# Interface mutations in a minibinder designed against a Microbulbifer TonB family protein

The target was a TonB family protein from Microbulbifer.

Target sequence: MKIKHFALALPLLAAAISVDAMPRLNGVKQQNVSQKYETDLTRHTLKNISYPRRAQEKGWEGEVLLKISINKKGEVQEIQVVKESNYSSLNREALRSVERANPYPAIPDELGTDTYFFTVPINFKMSG

Starting binder sequence: NREEERRVRLSLTGDLIQLLLTRDVEALERFEEELANSDNPYARRFYEEFKDDFPEWFRRRRQ

The predicted pose of the binder on its target:
Amino acid sequence: MKIKHFALALPLLAAAISVDAMPRLNGVKQQNVSQKYETDLTRHTLKNISYPRRAQEKGWEGEVLLKISINKKGEVQEIQVVKESNYSSLNREALRSVERANPYPAIPDELGTDTYFFTVPINFKMSG
Amino acid sequence: NREEERRVRLSLTGDLIQLLLTRDVEALERFEEELANSDNPYARRFYEEFKDDFPEWFRRRRQ
Repeated sequence: MKIKHFALALPLLAAAISVDAMPRLNGVKQQNVSQKYETDLTRHTLKNISYPRRAQEKGWEGEVLLKISINKKGEVQEIQVVKESNYSSLNREALRSVERANPYPAIPDELGTDTYFFTVPINFKMSG
Repeated sequence: NREEERRVRLSLTGDLIQLLLTRDVEALERFEEELANSDNPYARRFYEEFKDDFPEWFRRRRQ
């Protein structure tokens, strides 16, 4: 019975460039993570915003500005109405849209926070 | 600076939401072009974040 001897070719011993150069890359990576996360929050909100049918039929317009806090799991903790429109139906729909979006994507661990705040400017306008 | 970027992003997000709610494809096309060609680097960054979403938004609006 023959024992095969596999001689491993001498590994190319390249001078190891330290992977600890990653601190520079980590800074850029964290910025990209934060930007992507805010884009994901916006995209998630966009899927759940609608124009109330009655308000649209009546031509009611306005801006509602919401400040939203979420926890680590993406669960909505608080919705602050920073700016109201003149129409309660638009204000209510803005709030309901965020409630329908709940939960949001979880906060990435890389951001190092248990609470995240973001602002959603909902412009109800009928443009043509 | 971060304060200016925050203001620009808020304004553009509001514009985007309004355009998507109205389903006006031509206005959305103009908005995309304006972002991509803006002299404001914060507007161009906003475009880069959403550029892959525009084709799907156009497709859904044209139907």

Every structure and binding outcome described here was predicted by computation, and none was measured.

## 1. Gly14Ser

Gly14Ser, in helix 1 of the binder, made predicted binding stronger. The glycine had formed only a backbone hydrogen bond to target Asn123. Serine hydrogen-bonded to target Glu63 and Asn123 and rested against target Pro121, which binder Ile17 now also touched. A small hydroxyl side chain probably suited this spot because it could reach polar groups on the target's strands while taking up little room. This design became the parent sequence.

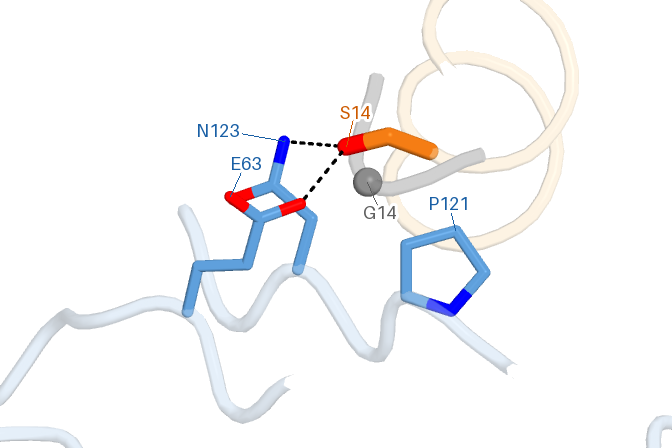
Gly14Ser, with the old residue in gray, the new side chain in orange, and target Glu63, Pro121 and Asn123 in blue. Only one of the repeated predictions is pictured each time, with dashes for its possible hydrogen bonds; the text counts only contacts that most of the models share.

## 2. Asp53Lys

With Asp53Lys, in binder helix 3, predicted affinity fell sharply. The aspartate had lain against target Arg43 and formed a salt bridge with it, whereas the lysine variant could not be placed reliably on the target. Reversing the charge presumably turned attraction to the arginine into repulsion. Asp53 was retained.

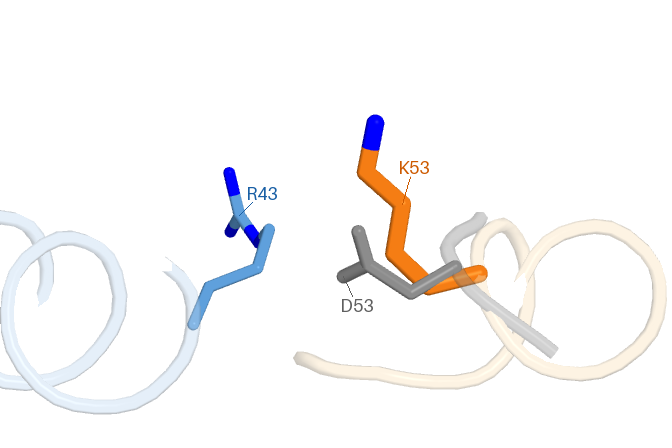
Asp53Lys, shown with target Arg43.

## 3. Arg9Pro

Arg9Pro was predicted to be very harmful. Arg9, in binder helix 1, had leaned on target Gln35, and no dependable binding mode emerged after the mutation. Proline lacks the amide hydrogen needed for helical hydrogen bonding, so distortion of this interface helix may have mattered more than the lost contact. The parent sequence was unchanged.

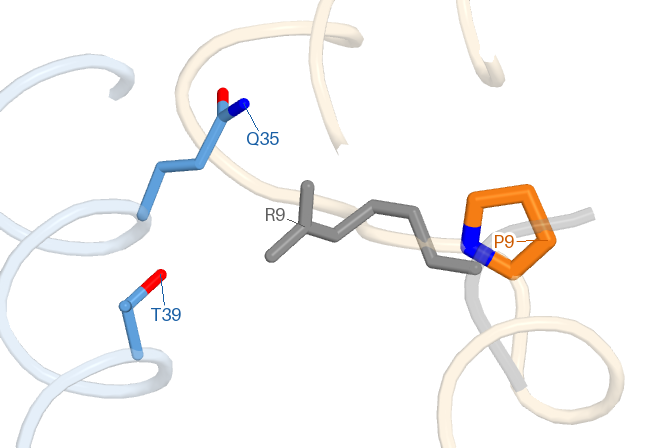
Arg9Pro superimposed on the parent pose, with target Gln35 and Thr39.

## 4. Ser14Pro

Predicted binding was much weaker with Ser14Pro. Serine had linked binder helix 1 to target Glu63, Pro121 and Asn123, but the position of the proline variant was uncertain. The mutation removed both the hydroxyl and the backbone amide hydrogen, and it probably also strained the helix where it approached the target's strands. Ser14 was kept.

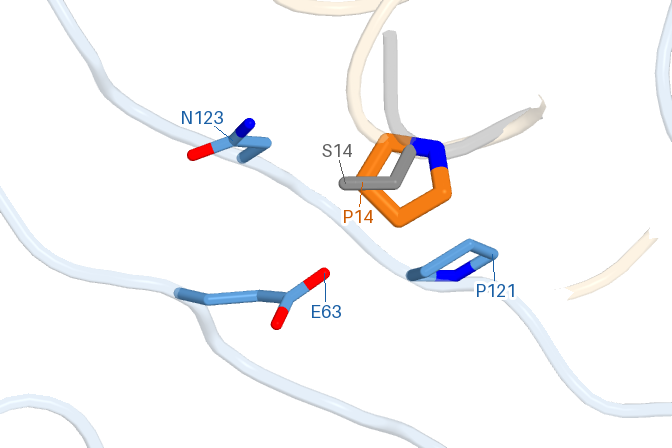
Ser14Pro overlaid on the parent pose, with target Glu63, Pro121 and Asn123.

## 5. Phe50Leu

Phe50Leu, in binder helix 3, was predicted to destabilize the complex severely. The phenyl ring had covered Thr39 and Thr42, about a turn apart on a target helix, and the leucine variant yielded no convincing complex. Leucine is also hydrophobic, which suggested that the reach or flat shape of the ring mattered here. The mutation was dropped.

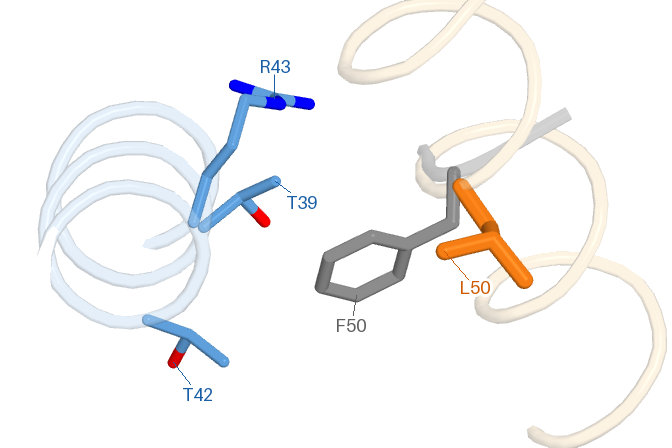
Phe50Leu placed on the parent pose, beside target Thr39, Thr42 and Arg43.

## 6. Ser14Met

Ser14Met caused a large fall in predicted affinity. The model gave no trustworthy arrangement to compare with the serine's contacts to target Glu63, Pro121 and Asn123. Methionine cannot donate the serine's side-chain hydrogen bonds, and it was probably too long for a site that had accommodated glycine and serine. The parent sequence again kept Ser14.

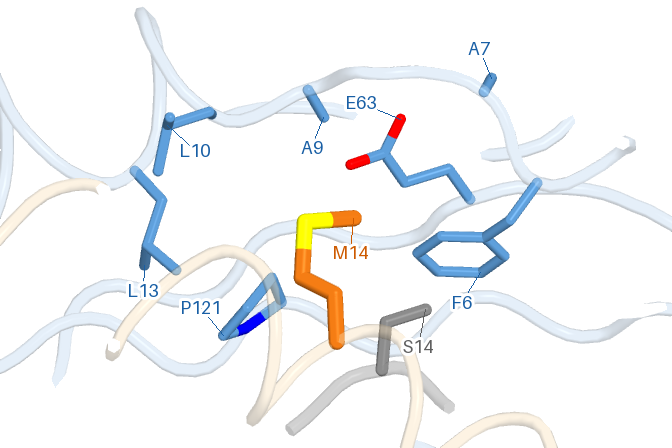
Ser14Met, drawn with target residues including Phe6, Leu10, Leu13, Glu63 and Pro121.

## 7. Phe50Asn

Phe50Asn left predicted binding far weaker and was not carried forward. In the parent sequence the ring had rested on target Thr39 and Thr42, but with asparagine the binder had no well-defined placement. A short, polar amide was likely a poor substitute for a broad nonpolar surface against the threonine methyl groups.

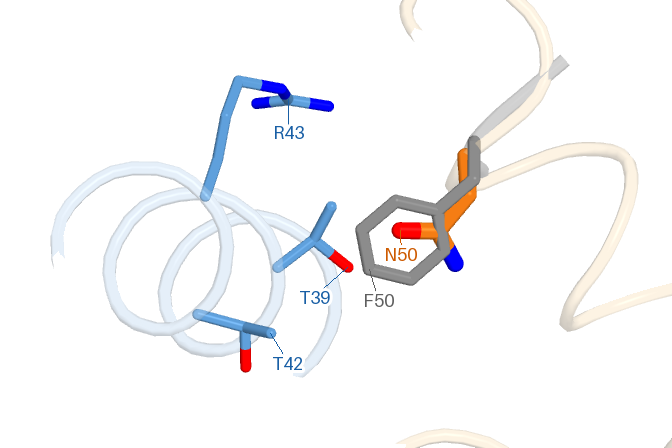
Phe50Asn superimposed on the parent pose, with target Thr39, Thr42 and Arg43.

## 8. Ile17Ser

With Ile17Ser, in binder helix 1, predicted affinity rose sharply. Isoleucine had contacted a nonpolar group of target residues: Leu46, Ile49, Pro121 and Ile122. Serine gave up that packing and formed a hydrogen bond to the backbone of target Asn123. Elsewhere, binder Leu16 took up contact with target Leu46 as binder Trp57 lost it, and binder Phe50 reached target Arg43.

The hydroxyl may have satisfied an exposed backbone group on the target strand, while the smaller side chain let neighboring residues settle differently. Hydrophobic surroundings alone were thus a poor guide to the preferred residue. This design became the parent sequence.

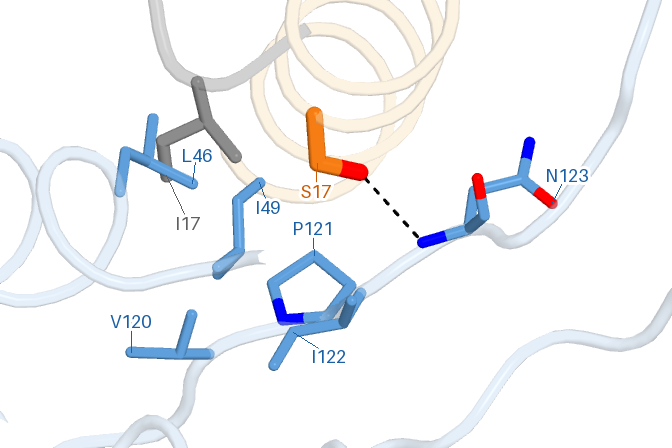
Ile17Ser among target Leu46, Ile49, Val120, Pro121, Ile122 and Asn123.

## 9. Glu49Asp+Arg61Leu

Glu49Asp+Arg61Leu, both in binder helix 3, was predicted to stabilize the complex. Glu49 had hydrogen-bonded to target Gln35 and Thr39, packed against the latter, and made a backbone hydrogen bond to target Arg43. The shorter aspartate kept only the bond to Gln35 and the packing against Thr39, and binder Phe50 lost its contact with Arg43. Neither arginine nor leucine at binder position 61 touched the target consistently.

The contacts did not explain the gain, and neither mutation was tested alone. Both passed into the new parent sequence.

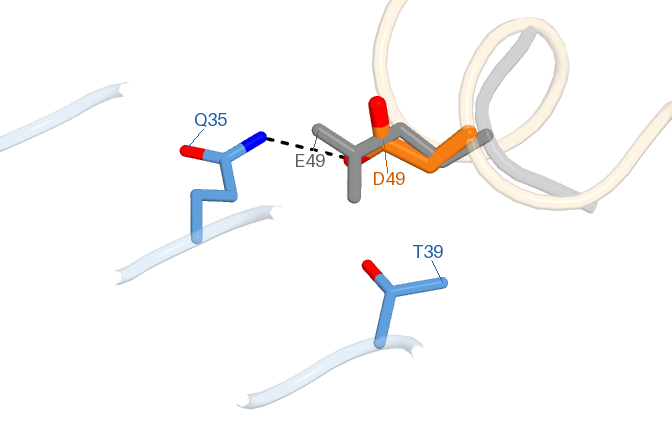
Glu49Asp, shown with target Gln35 and Thr39.

## 10. Phe50Thr

Phe50Thr was predicted to be strongly harmful. Where phenylalanine had spanned target Thr39 and Thr42, threonine only grazed Thr39. Binder Thr13 picked up a contact with target Thr42, but binder Arg45 lost its hydrogen bond to target Gln35. The small, branched side chain apparently could not fill the space left by the ring, and Phe50 stayed.

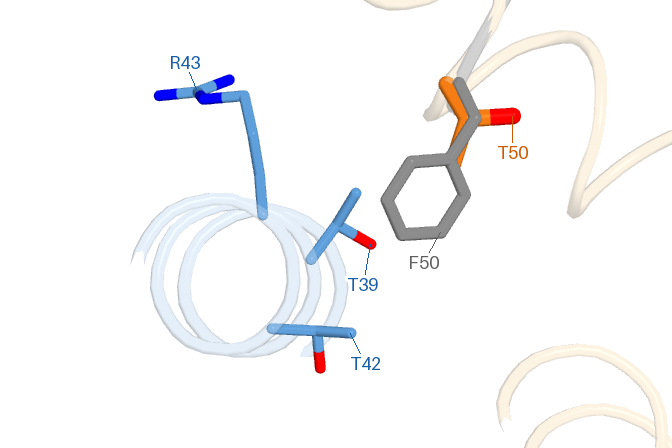
Phe50Thr beside target Thr39, Thr42 and Arg43.

## 11. Arg2Ala

Arg2Ala was predicted to be harmless, with no clear benefit. Arg2, at the start of binder helix 1, had only brushed target Gln31, and alanine made no persistent contact. The position seemed too peripheral for its charge or length to matter much. The parent sequence was left as it was.

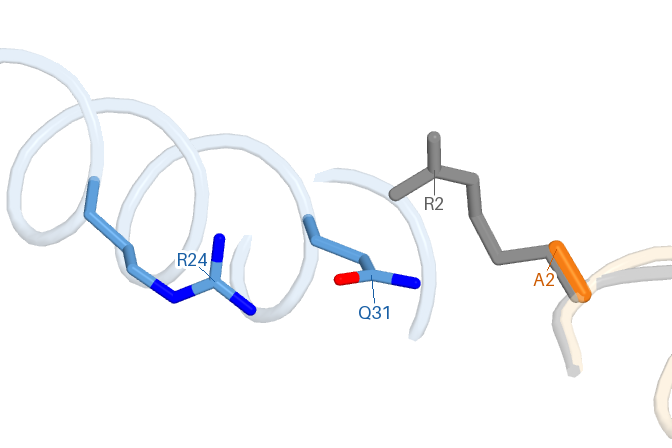
Arg2Ala, shown with target Arg24 and Gln31.

## 12. Ser17Met

Ser17Met weakened predicted binding. Methionine exchanged the hydrogen bond to the backbone of target Asn123 for packing against target Thr45, Leu46 and Ile49. Relative to the parent sequence, binder Ser14 also gained a hydrogen bond to target Asn123, and binder Trp57 returned to target Leu46. Like isoleucine, this larger nonpolar residue fared worse than serine despite its packing, which suggested that small size, the bond to the target backbone, or both counted for more. Ser17 was retained.

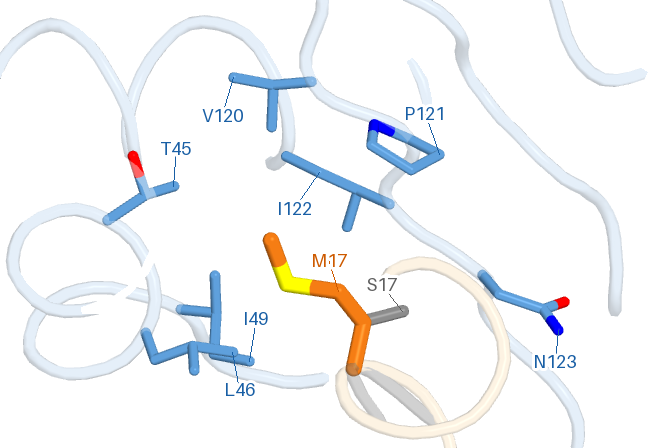
Ser17Met with target Thr45, Leu46, Ile49 and the strand from Val120 to Asn123.

## 13. Phe50Leu

Phe50Leu, now made in the parent sequence from design 9, lowered predicted affinity and was not adopted. Leucine maintained the contact with target Thr39 but did not reach target Thr42. The penalty was milder than in design 5, perhaps because the intervening mutations helped hold the binder in place. In both backgrounds, the ring appeared to fit the target helix better.

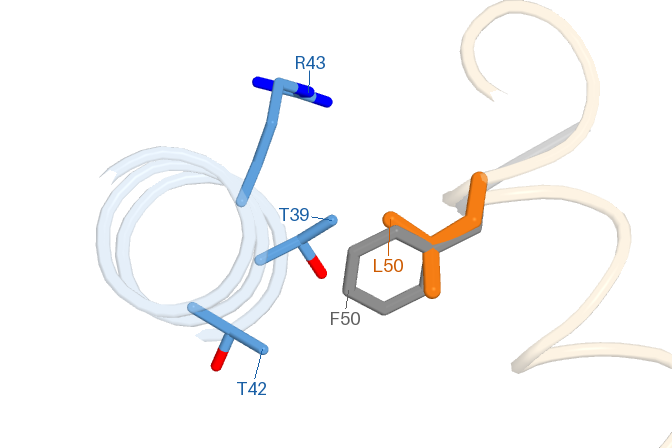
Phe50Leu next to target Thr39, Thr42 and Arg43.

## 14. Arg45Gln

Predicted binding was essentially unchanged by Arg45Gln, in binder helix 3. Arginine had both lain against target Gln35 and hydrogen-bonded to it, whereas glutamine made only marginal contact. Binder Gln18 meanwhile gained a hydrogen bond to the backbone of target Met126. Either the arginine's interaction contributed little or the new bond offset its loss. The parent sequence kept Arg45.

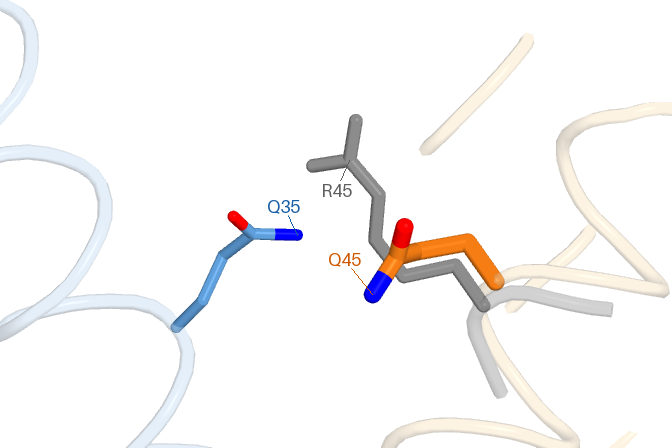
Arg45Gln, shown with target Gln35.

## 15. Glu5Asp

Glu5Asp had no appreciable effect on predicted affinity and was not carried forward. Glu5, early in binder helix 1, had scarcely reached target Gln35, and the shorter aspartate had no regular partner on the target. Preserving the charge at the edge of the interface probably disturbed little.

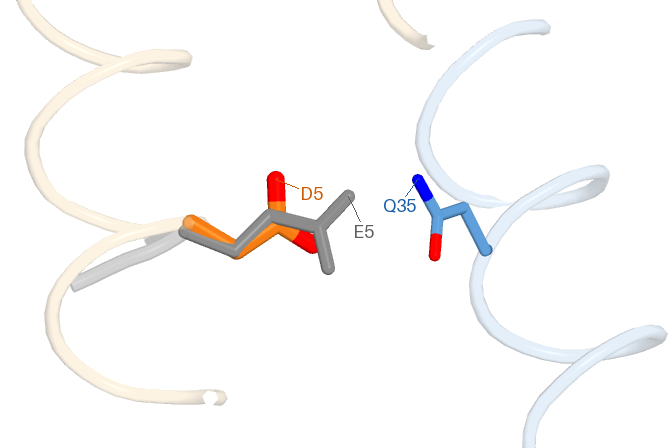
Glu5Asp, drawn with target Gln35.

## 16. Leu21Ala

Leu21Ala, in binder helix 1, was predicted to destabilize the complex greatly. Leucine had nestled among target Ile49, Ser50, Tyr51 and Phe124, of which alanine reached only Tyr51. Binder Thr22 gained contact with target Tyr51, and binder Arg60 hydrogen-bonded to the backbones of target Leu46 and Lys47. These additions apparently could not make up for leaving a largely hydrophobic site underfilled. Leu21 was retained.

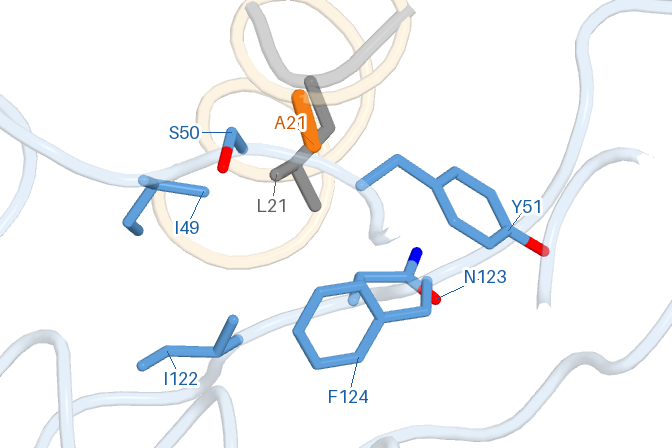
Leu21Ala among target Ile49, Ser50, Tyr51, Ile122, Asn123 and Phe124.

## Final design and target preferences

Design 9 ranked best overall. It carried Gly14Ser+Ile17Ser+Glu49Asp+Arg61Leu, its interface was modelled with confidence, and its predicted binding was much stronger than that of the starting binder.

Final binder sequence: NREEERRVRLSLTSDLSQLLLTRDVEALERFEEELANSDNPYARRFYEDFKDDFPEWFRRLRQ

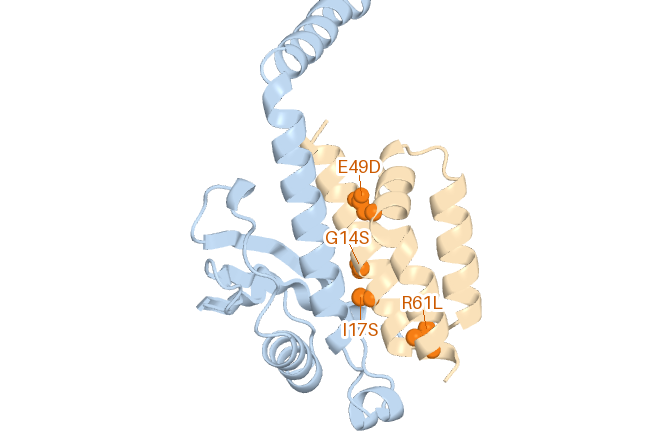
The final complex, with the target in pale blue, the binder in pale orange, and side chains that differ from the start as orange spheres.

Along binder helix 1, the predictions favored small hydroxyl side chains facing the target's strands. In the final model, Ser14 bonded to target Glu63 beside target Pro121, and Ser17 bonded to the backbone of target Asn123. A turn further on, they favored hydrophobic bulk, with Leu21 set among target Ile49, Ser50, Tyr51 and Phe124. Binder Leu16 and Leu20 covered target Leu46, although neither was varied.

Along binder helix 3, the predictions favored an aromatic ring at position 50 across target Thr39 and Thr42, and an acidic residue at position 53 opposite target Arg43. Binder Asp49 and Leu61 were supported only as a pair, while positions 2, 5 and 45 each tolerated the one substitution tried.

The binder changes that the predictions argued against were proline within helix 1, long or bulky nonpolar residues at positions 14 and 17, smaller side chains in place of Leu21 or Phe50, and a positive charge at position 53.